# Fitting a nanobody to a patch of leucines and lysines

How do you bind a surface where oily and charged groups sit side by side? Our target, the lactose/cellobiose-specific IIB subunit of a phosphotransferase system (PTS), poses that problem. Its site spans helices, a loop and nearby strands, with leucines set among lysines, an arginine and a histidine. Leucines favor burial, while the charged tips of their neighbors need water or a polar partner.

The target sequence is: MKKIYLFCSAGMSTSLVAARMQAAADAHKLPLDIQAFPIASMDTTVAETNPDMILLGPQVKFKFDETKDKYADQGIPVSVIDAKDYGNVDAERILKRALLDLKESRGK

The binder is a nanobody (VHH), which starts as: QLQLVESGGGLVQAGGSMRLSCAASGTISDYIAGWHRQAPGKQRELVAKILYLLTVYDDSVKGRFTISRDNTKNTVYLQMNSLKVEDTAVYYCAAYDFFGDPEEYWGQGTQVTVSS

Predicted starting complex, target first:
């Protein structure tokens, strides 16, 4: 089971995106655990759950460099969800991009 | 038109091992690839599937079967260990273009027969 965890400012839109991504993963029977968390809880959540990937919502894109640097030693890839996909709630496209980014980070 | 060709099947004694191969005529690195099987008188059922580092197994084969892939050869493998008579079936390779149109591609199948 691979953990793909979404972090954004406290908003129901990110929870909806995560829920629809989980539904898409389940439709393809992929062993993924996809959840959304407030950005404020990131340090605690990552320490407790050790996710395989971190996705930042577009509203917190400015935290990308800090987040990537913080978790680089742990080997946890960090990506930002495309703002258009997020706004359209295109969960399948977000999931496909996340999986491609996860592959590229670990296919070295 | 993507073509899939299975090989490696045959007769094997219970408790034995066998590796199936599925060679694709083109690049399948971004496809969901997998193995299905159909025993006599039964419906075709999923055995294992793989997408990148993600693998899924039917409960009946967990711990005994391993799916893997070699993208440089466009080939998907199924390593079958601790084979049981109930593993006897025609094994089919399947691939689904995850990023493209929703179309599945199937091989012709390879017979695996496990004798006691």
């Amino acid at each position: 089971m691979k953990k793909i965890y979404l972090f954004c400012s406290a908003g129901m839109s990110t929870s909806l995106v995560a829920a629809r991504m989980q539904a898409a993963a389940d439709a393809h029977k992929l062993p993924l655990d996809i959840q959304a968390f407030p950005i404020a809880s990131m340090d605690t959540t990552v320490a407790e759950t050790n996710p395989d990937m971190i996705l930042l919502g577009p509203q917190v894109k400015f935290k990308f460099d800090e987040t990537k640097d913080k978790y680089a030693d742990q080997g946890i890839p960090v990506s930002v969800i495309d703002a258009k996909d997020y706004g359209n709630v295109d969960a399948e496209r977000i999931l496909k991009r996340a999986l491609l980014d996860l592959k590229e980070s670990r296919g070295k | 038109q993507l073509q899939l060709v299975e090989s490696g099947g045959g007769l094997v004694q219970a408790g034995g091992s066998m590796r199936l191969s599925c060679a694709a005529s083109g690049t399948i690195s971004d496809y969901i690839a997998g193995w299905h099987r159909q025993a006599p008188g039964k419906q075709r059922e999923l055995v294992a599937k793989i997408l990148y580092l993600l693998t899924v197994y039917d409960d009946s084969v967990k711990g005994r079967f391993t799916i893997s892939r070699d993208n440089t050869k466009n080939t998907v493998y199924l390593q079958m260990n601790s084979l049981k008579v109930e593993d006897t079936a025609v094994y089919y390779c399947a691939a689904y273009d995850f990023f493209g149109d929703p179309e599945e591609y199937w091989g012709q199948g390879t017979q695996v027969t496990v004798s006691s």

None of these binders has been made or tested, so all structures and binding effects are predictions. Residues are numbered sequentially along each chain, not by an antibody scheme.

All three of the nanobody's binding loops meet the target in the starting model. In CDR1, D30 forms a salt bridge with target K103. In CDR2, K49 hydrogen-bonds to the backbone of target H28, while L51, Y52, L53, L54 and V56 pack against the surface. In CDR3, Y96, F98 and F99 lie against the target's helices.

Each variant is built from and compared with the parent sequence, meaning the best design so far.

## CDR2 and its CDR3 neighbor

Q: What's the predicted binding outcome of Y52K?

A: A reduction. Binder Y52 rests on target L99 and K103, and with lysine in its place the model finds no reliable binding pose. The mutation removes a ring and brings positive charge near a target lysine, either of which could be costly.

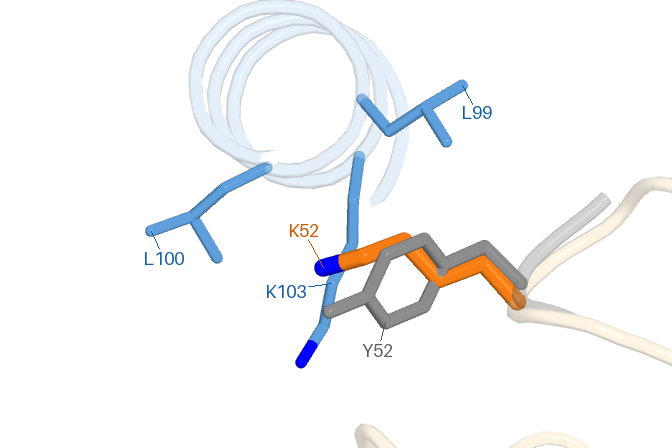
Y52K overlaid on the parent's pose near target L99, L100 and K103, with the old side chain gray, the new one orange and target residues blue. Only one of the repeated predictions is pictured each time, with dashes for its possible hydrogen bonds; the text counts only contacts that most of the models share.

Q: Would swapping the parent sequence for the variant with L54V and F98W improve binding?

A: No, a predicted setback. Binder L54 nestles against target K2, P31 and L32. Binder F98 lies against target H28, K96 and L99, and its backbone hydrogen-bonds to that lysine. The variant cannot be placed with confidence, so shrinking one side chain, enlarging the other, or both could be responsible.

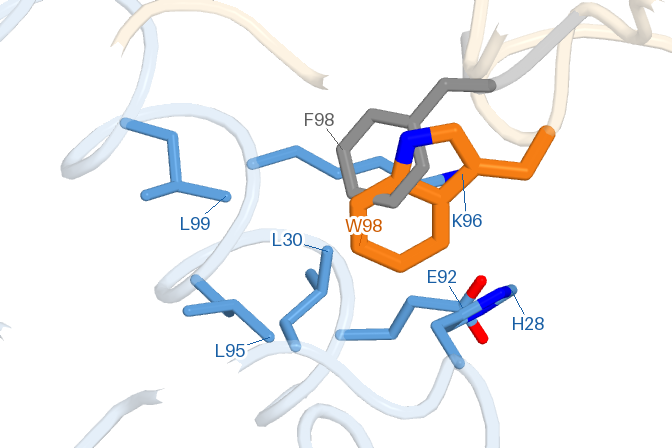
F98W overlaid on the parent's pose, with target residues including H28, L95, K96 and L99.

Q: Is L54W a gain or a loss for predicted binding?

A: Seemingly a loss. Leucine fits where target K2, P31 and L32 come together, whereas the tryptophan variant has no dependable pose. The double ring may be too bulky for this junction of strands and loop.

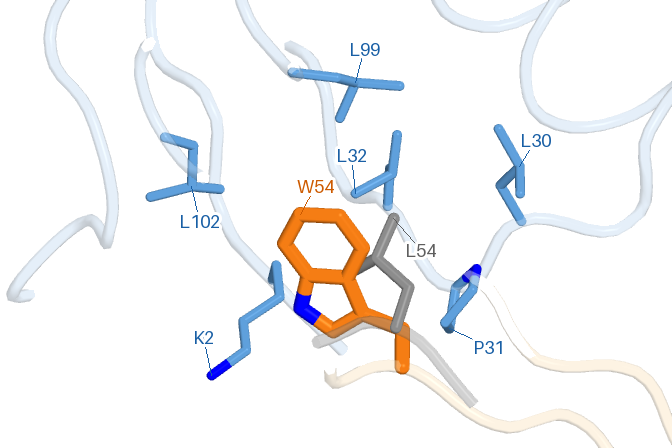
L54W among target residues including K2, P31 and L32.

Q: What does Y52R do to modelled binding?

A: It reduces it. Arginine has a flat end group, but no convincing complex emerges to show it replacing tyrosine against target L99 and K103. As with lysine, a cation seems a poor substitute for the ring.

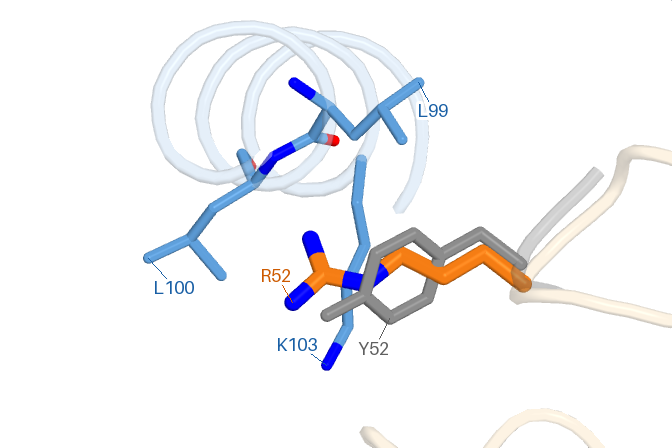
Y52R overlaid on the parent's pose beside target L99, L100 and K103.

## CDR2 near the end of the target's last helix

Q: Would trading the parent sequence for the L53F variant help?

A: Yes, a predicted improvement, and L53F is carried forward. Leucine at binder position 53 touches only target R106. Phenylalanine keeps that contact and also reaches target K2 and L102. Its broader face probably covers both the leucine and the hydrocarbon stems of the charged residues, which offer nonpolar surface of their own.

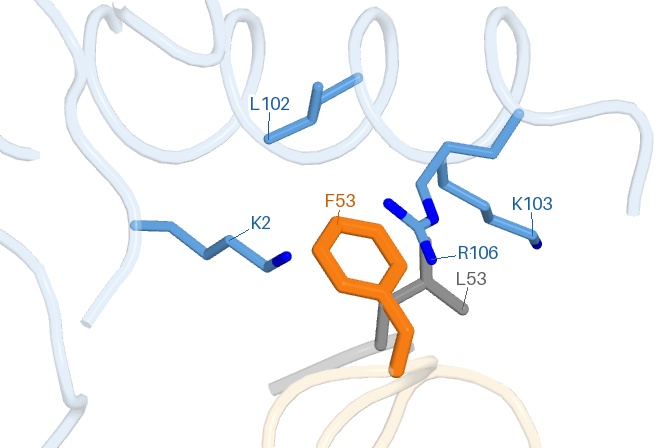
L53F beside target K2, L102, K103 and R106.

Q: Does F53Y come out as a gain or a loss?

A: A loss, by the prediction. Tyrosine still lies against target K2, L102 and R106, and even adds a hydrogen bond to the arginine, so the contacts alone don't explain the result. Perhaps pulling the hydroxyl out of water costs more than the bond repays.

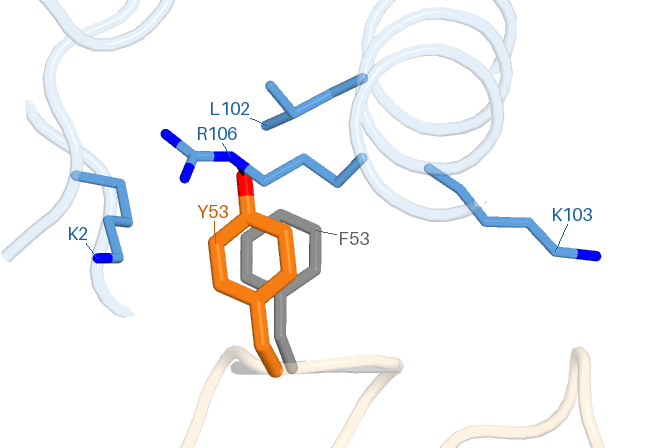
F53Y with target K2, L102, K103 and R106.

Q: What's the computed binding outcome of F53Q together with V56Q?

A: A large reduction. Polar amides replace both the ring that meets target K2, L102 and R106 and the valine that sits on target P31, and the binding pose becomes uncertain. Lost hydrophobic packing is a likely cause, though the two mutations' shares can't be separated.

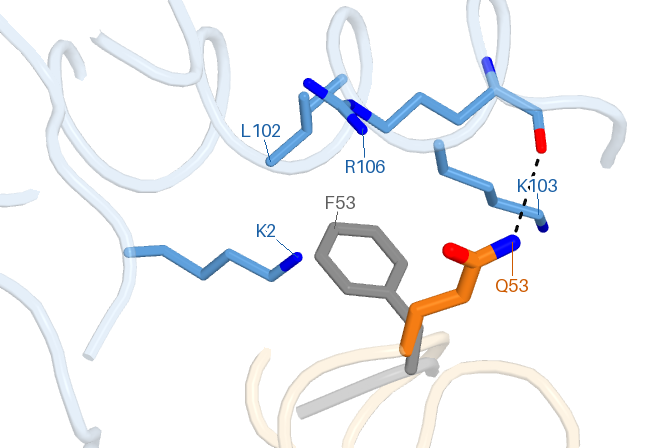
F53Q near target K2, L102, K103 and R106.

Q: Would the F53H variant improve on the parent sequence?

A: No, a major predicted setback, with no trustworthy pose. Histidine is aromatic, but it is smaller and more polar than phenylalanine. Taken together, the variants at binder position 53 suggest that the space by target K2, L102 and R106 suits a side chain that is both broad and nonpolar. F53 stays.

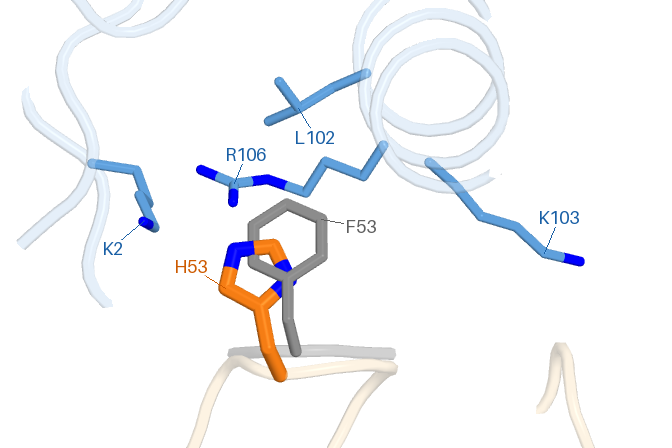
F53H alongside target K2, L102, K103 and R106.

## Around target H28, L99 and K103

Q: Is K49Y a gain or a loss for expected binding?

A: Apparently a loss. In the parent sequence, binder K49 hydrogen-bonds to the backbone of target H28 and leans on target K29. Tyrosine makes no lasting contact with the target. Lysine's flexible chain can presumably deliver a donor to a backbone carbonyl that a rigid ring misses.

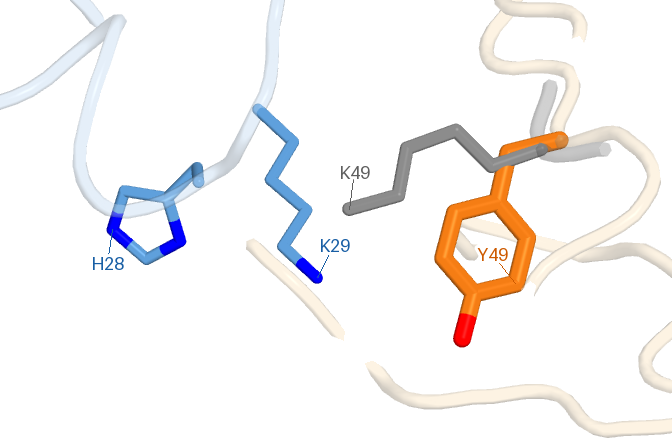
K49Y near target H28 and K29.

Q: What's the predicted effect of F98L on binding?

A: A reduction. In the current parent, binder F98 touches target H28, L95, K96 and L99 and makes its backbone hydrogen bond to target K96. Leucine retains only the contact with target H28, although binder Y52 picks up target L99. The smaller side chain seems unable to bridge the two helices.

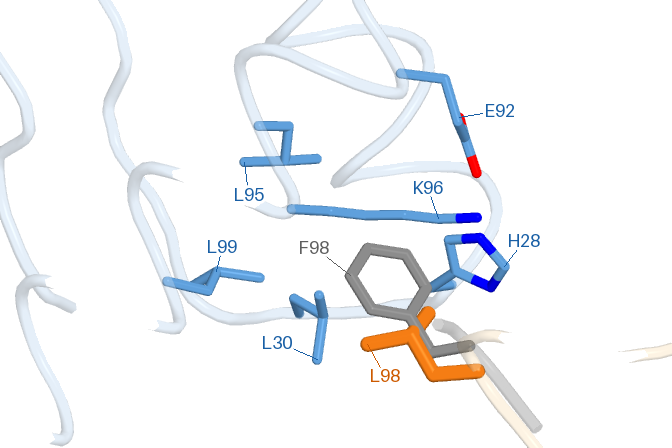
F98L among target residues including H28, L95, K96 and L99.

Q: Would replacing the parent sequence with the Y52Q variant strengthen binding?

A: No, the model predicts a setback. In this parent, binder Y52 packs only against target K103. Glutamine does the same, and binder F99 gains contact with target L99, so no lost partner accounts for the drop. An amide may simply bury less nonpolar surface than a ring.

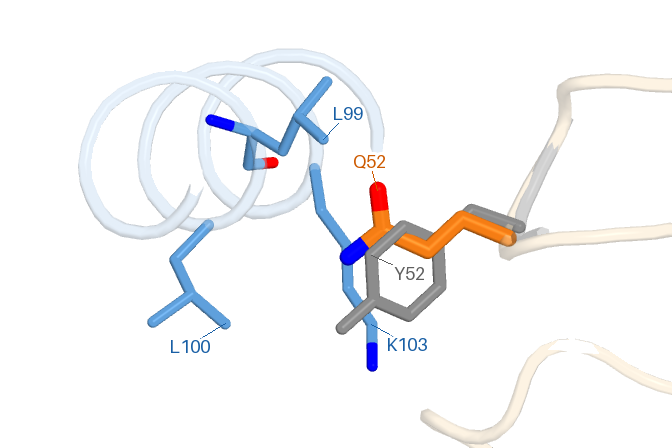
Y52Q beside target L99, L100 and K103.

Q: Should we expect a gain or a loss from F98H?

A: Seemingly a loss in computed binding. Histidine hydrogen-bonds to target K96 but gives up phenylalanine's packing across target H28, L95, K96 and L99.

The rest of the interface shifts too. Binder Y52 gains target L99 and L100, and binder F53 gains target K103. Meanwhile, binder D30 loses its salt bridge, binder L54 leaves target K2, and binder Y96 leaves target H28. The phenyl ring may therefore help seat the whole nanobody.

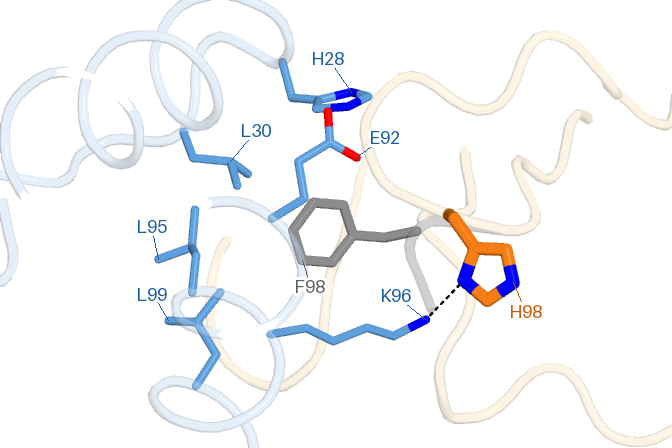
F98H with target residues including H28, L95, K96 and L99.

Q: What's the modelled binding outcome of Y52W?

A: A large improvement, and Y52W joins L53F in the parent sequence. Where tyrosine meets only target K103, tryptophan spreads over target L99, L100 and K103. Binder F99 also gains target L99. The wide indole ring probably shields these leucines from water, which would fit the poorer showing of lysine, arginine and glutamine here.

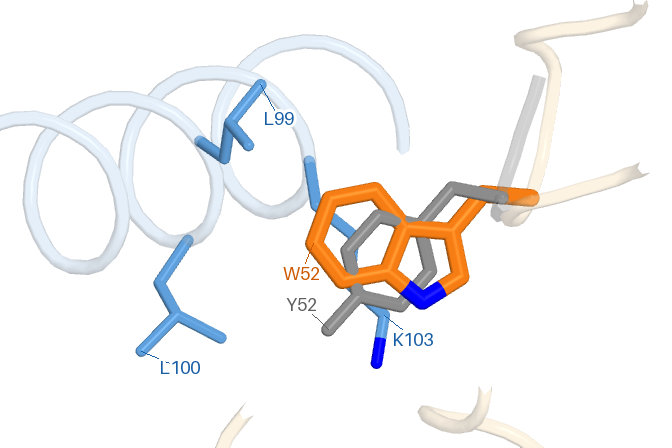
Y52W next to target L99, L100 and K103.

## Across CDR1, CDR2 and CDR3

Q: Would a variant carrying T55P and F99M do better than the parent sequence?

A: No, it is a severe predicted setback. Binder T55 only grazes target P31, while binder F99 packs against target K96, L99 and L100. The model cannot settle on a pose for the variant. Proline may distort the CDR2 backbone and methionine may cover the helix less well, but this pairing can't tell us which matters.

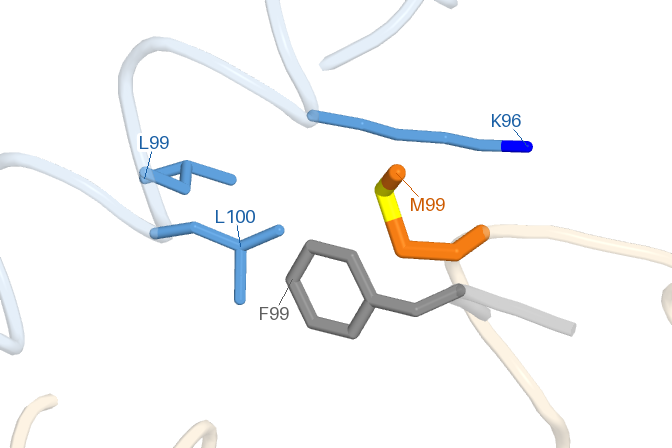
F99M overlaid on the parent's pose near target K96, L99 and L100.

Q: Are S29D and T55I together a gain or a loss for predicted binding?

A: Seemingly a gain, and both enter the parent sequence. The contacts don't reveal why. Binder position 29 has no stable target partner before or after, and isoleucine at 55 merely brushes target P31, as threonine does. Extra negative charge might suit this lysine-rich site, or isoleucine might steady CDR2, but neither mutation can be credited alone.

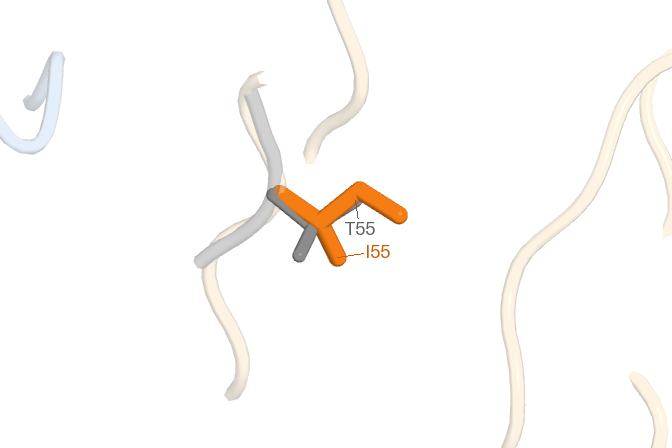
T55I, with no target residue near enough to be drawn.

Q: What does I32D do to predicted binding?

A: It reduces it sharply. Binder I32 rests against target H28, and with aspartate there the complex is no longer reliably modelled. A charge in place of this hydrophobic side chain could spoil that contact or upset the packing of the nanobody's own loops.

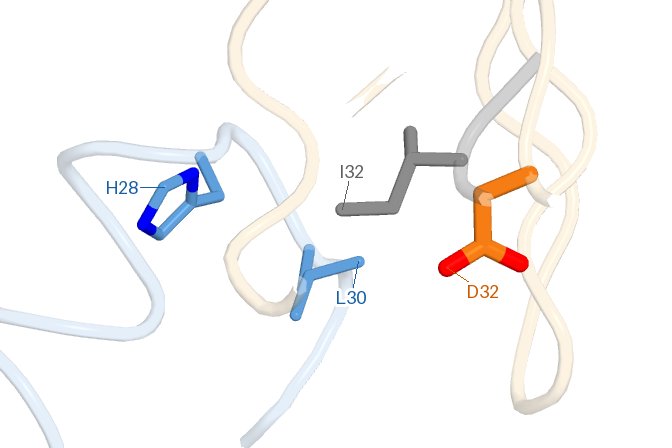
I32D overlaid on the parent's pose beside target H28 and L30.

## CDR3 against target K96, L99 and L100

Q: Would switching to the F99D variant improve our hit?

A: No, a large computed setback. Phenylalanine covers target K96, L99 and L100, whereas aspartate only skims target E92 and K96. Binder F98 also loses its backbone hydrogen bond, and binder L54 trades target K2 for target L99.

New polar contacts do appear: a salt bridge from binder D97 to target K96 and a hydrogen bond from binder Y96 to target H28. They apparently cannot make up for the missing ring.

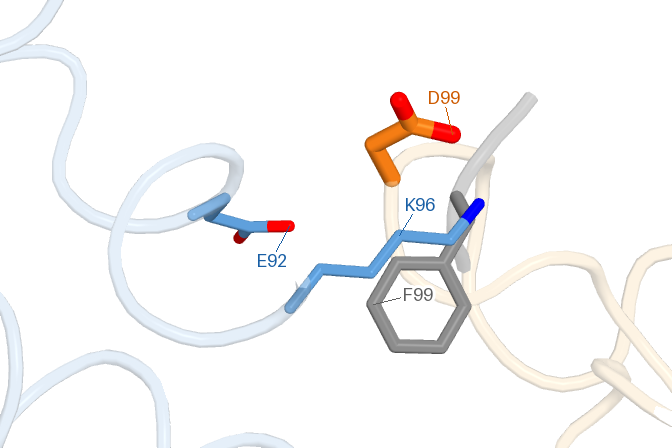
F99D near target E92 and K96, with the parent binder overlaid on the variant's pose.

Q: Is F99Q a gain or a loss?

A: A heavy loss in predicted binding. Glutamine stays against target K96 but lets go of target L99 and L100. Elsewhere, binder L54 gains target L99 and binder F98 gains target L30, without rescuing the variant. Since glutamine is neutral, aspartate's charge is unlikely to be the whole problem at this position.

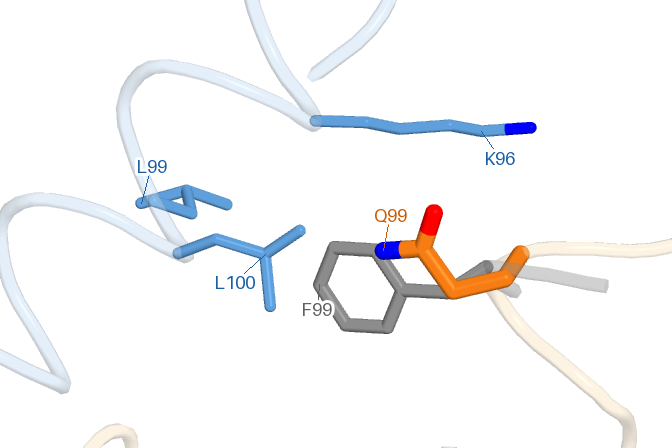
F99Q beside target K96, L99 and L100.

Q: What's the expected binding outcome of F99V?

A: A large reduction, so F99 stays. Valine holds on to target L100 but falls short of target K96 and L99. Being hydrophobic seems insufficient here without the reach to span this stretch of helix.

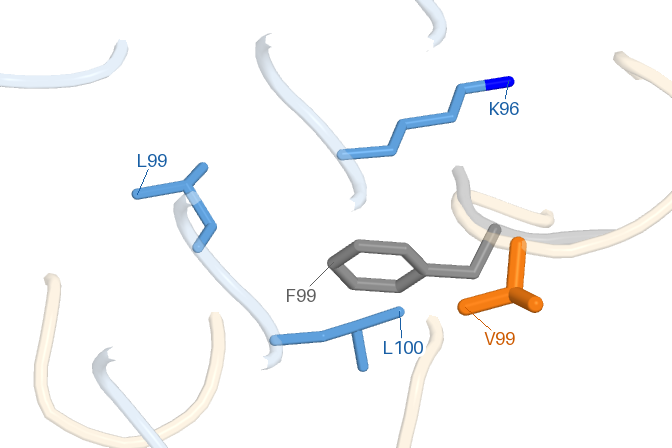
F99V with target K96, L99 and L100.

## The whole interface

The best design of the series carries S29D, Y52W, L53F and T55I. It is predicted to bind far better than the start, and its interface is modelled with confidence.

Its sequence is: QLQLVESGGGLVQAGGSMRLSCAASGTIDDYIAGWHRQAPGKQRELVAKILWFLIVYDDSVKGRFTISRDNTKNTVYLQMNSLKVEDTAVYYCAAYDFFGDPEEYWGQGTQVTVSS

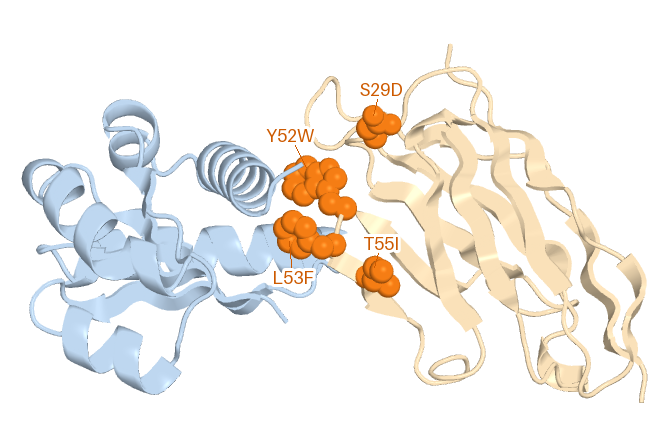
The final complex, with the target pale blue, the binder pale orange and the side chains that differ from the start as orange spheres.

## What this target wants from a binder

The predictions favor aromatic side chains laid over the target's leucines and the stems of its charged residues. In CDR2, that means tryptophan at 52, across target L99, L100 and K103, and phenylalanine at 53, against target K2, L102, K103 and R106. In CDR3, it means phenylalanine at 98, bridging target H28 to K96 and L99, and at 99, covering target K96, L99 and L100.

Around those rings, the favored design keeps binder L54 against target K2, P31 and L32, and binder I32 and Y96 against target H28. Its polar contacts join binder K49 to the backbone of target H28, the backbone of binder F98 to target K96, and binder D30 to target K103. Binder D30 and Y96 are never varied, so their importance rests on modelled contacts alone, and binder D29 and I55 are supported only as a pair.

The predictions argue against lysine, arginine or glutamine at binder position 52, and against smaller or more polar replacements for the phenylalanines at 53, 98 and 99, even when a new hydrogen bond or salt bridge comes with them. They also disfavor aspartate at 32. Nor do they welcome rings everywhere: leucine is preferred to tryptophan at 54, and lysine to tyrosine at 49.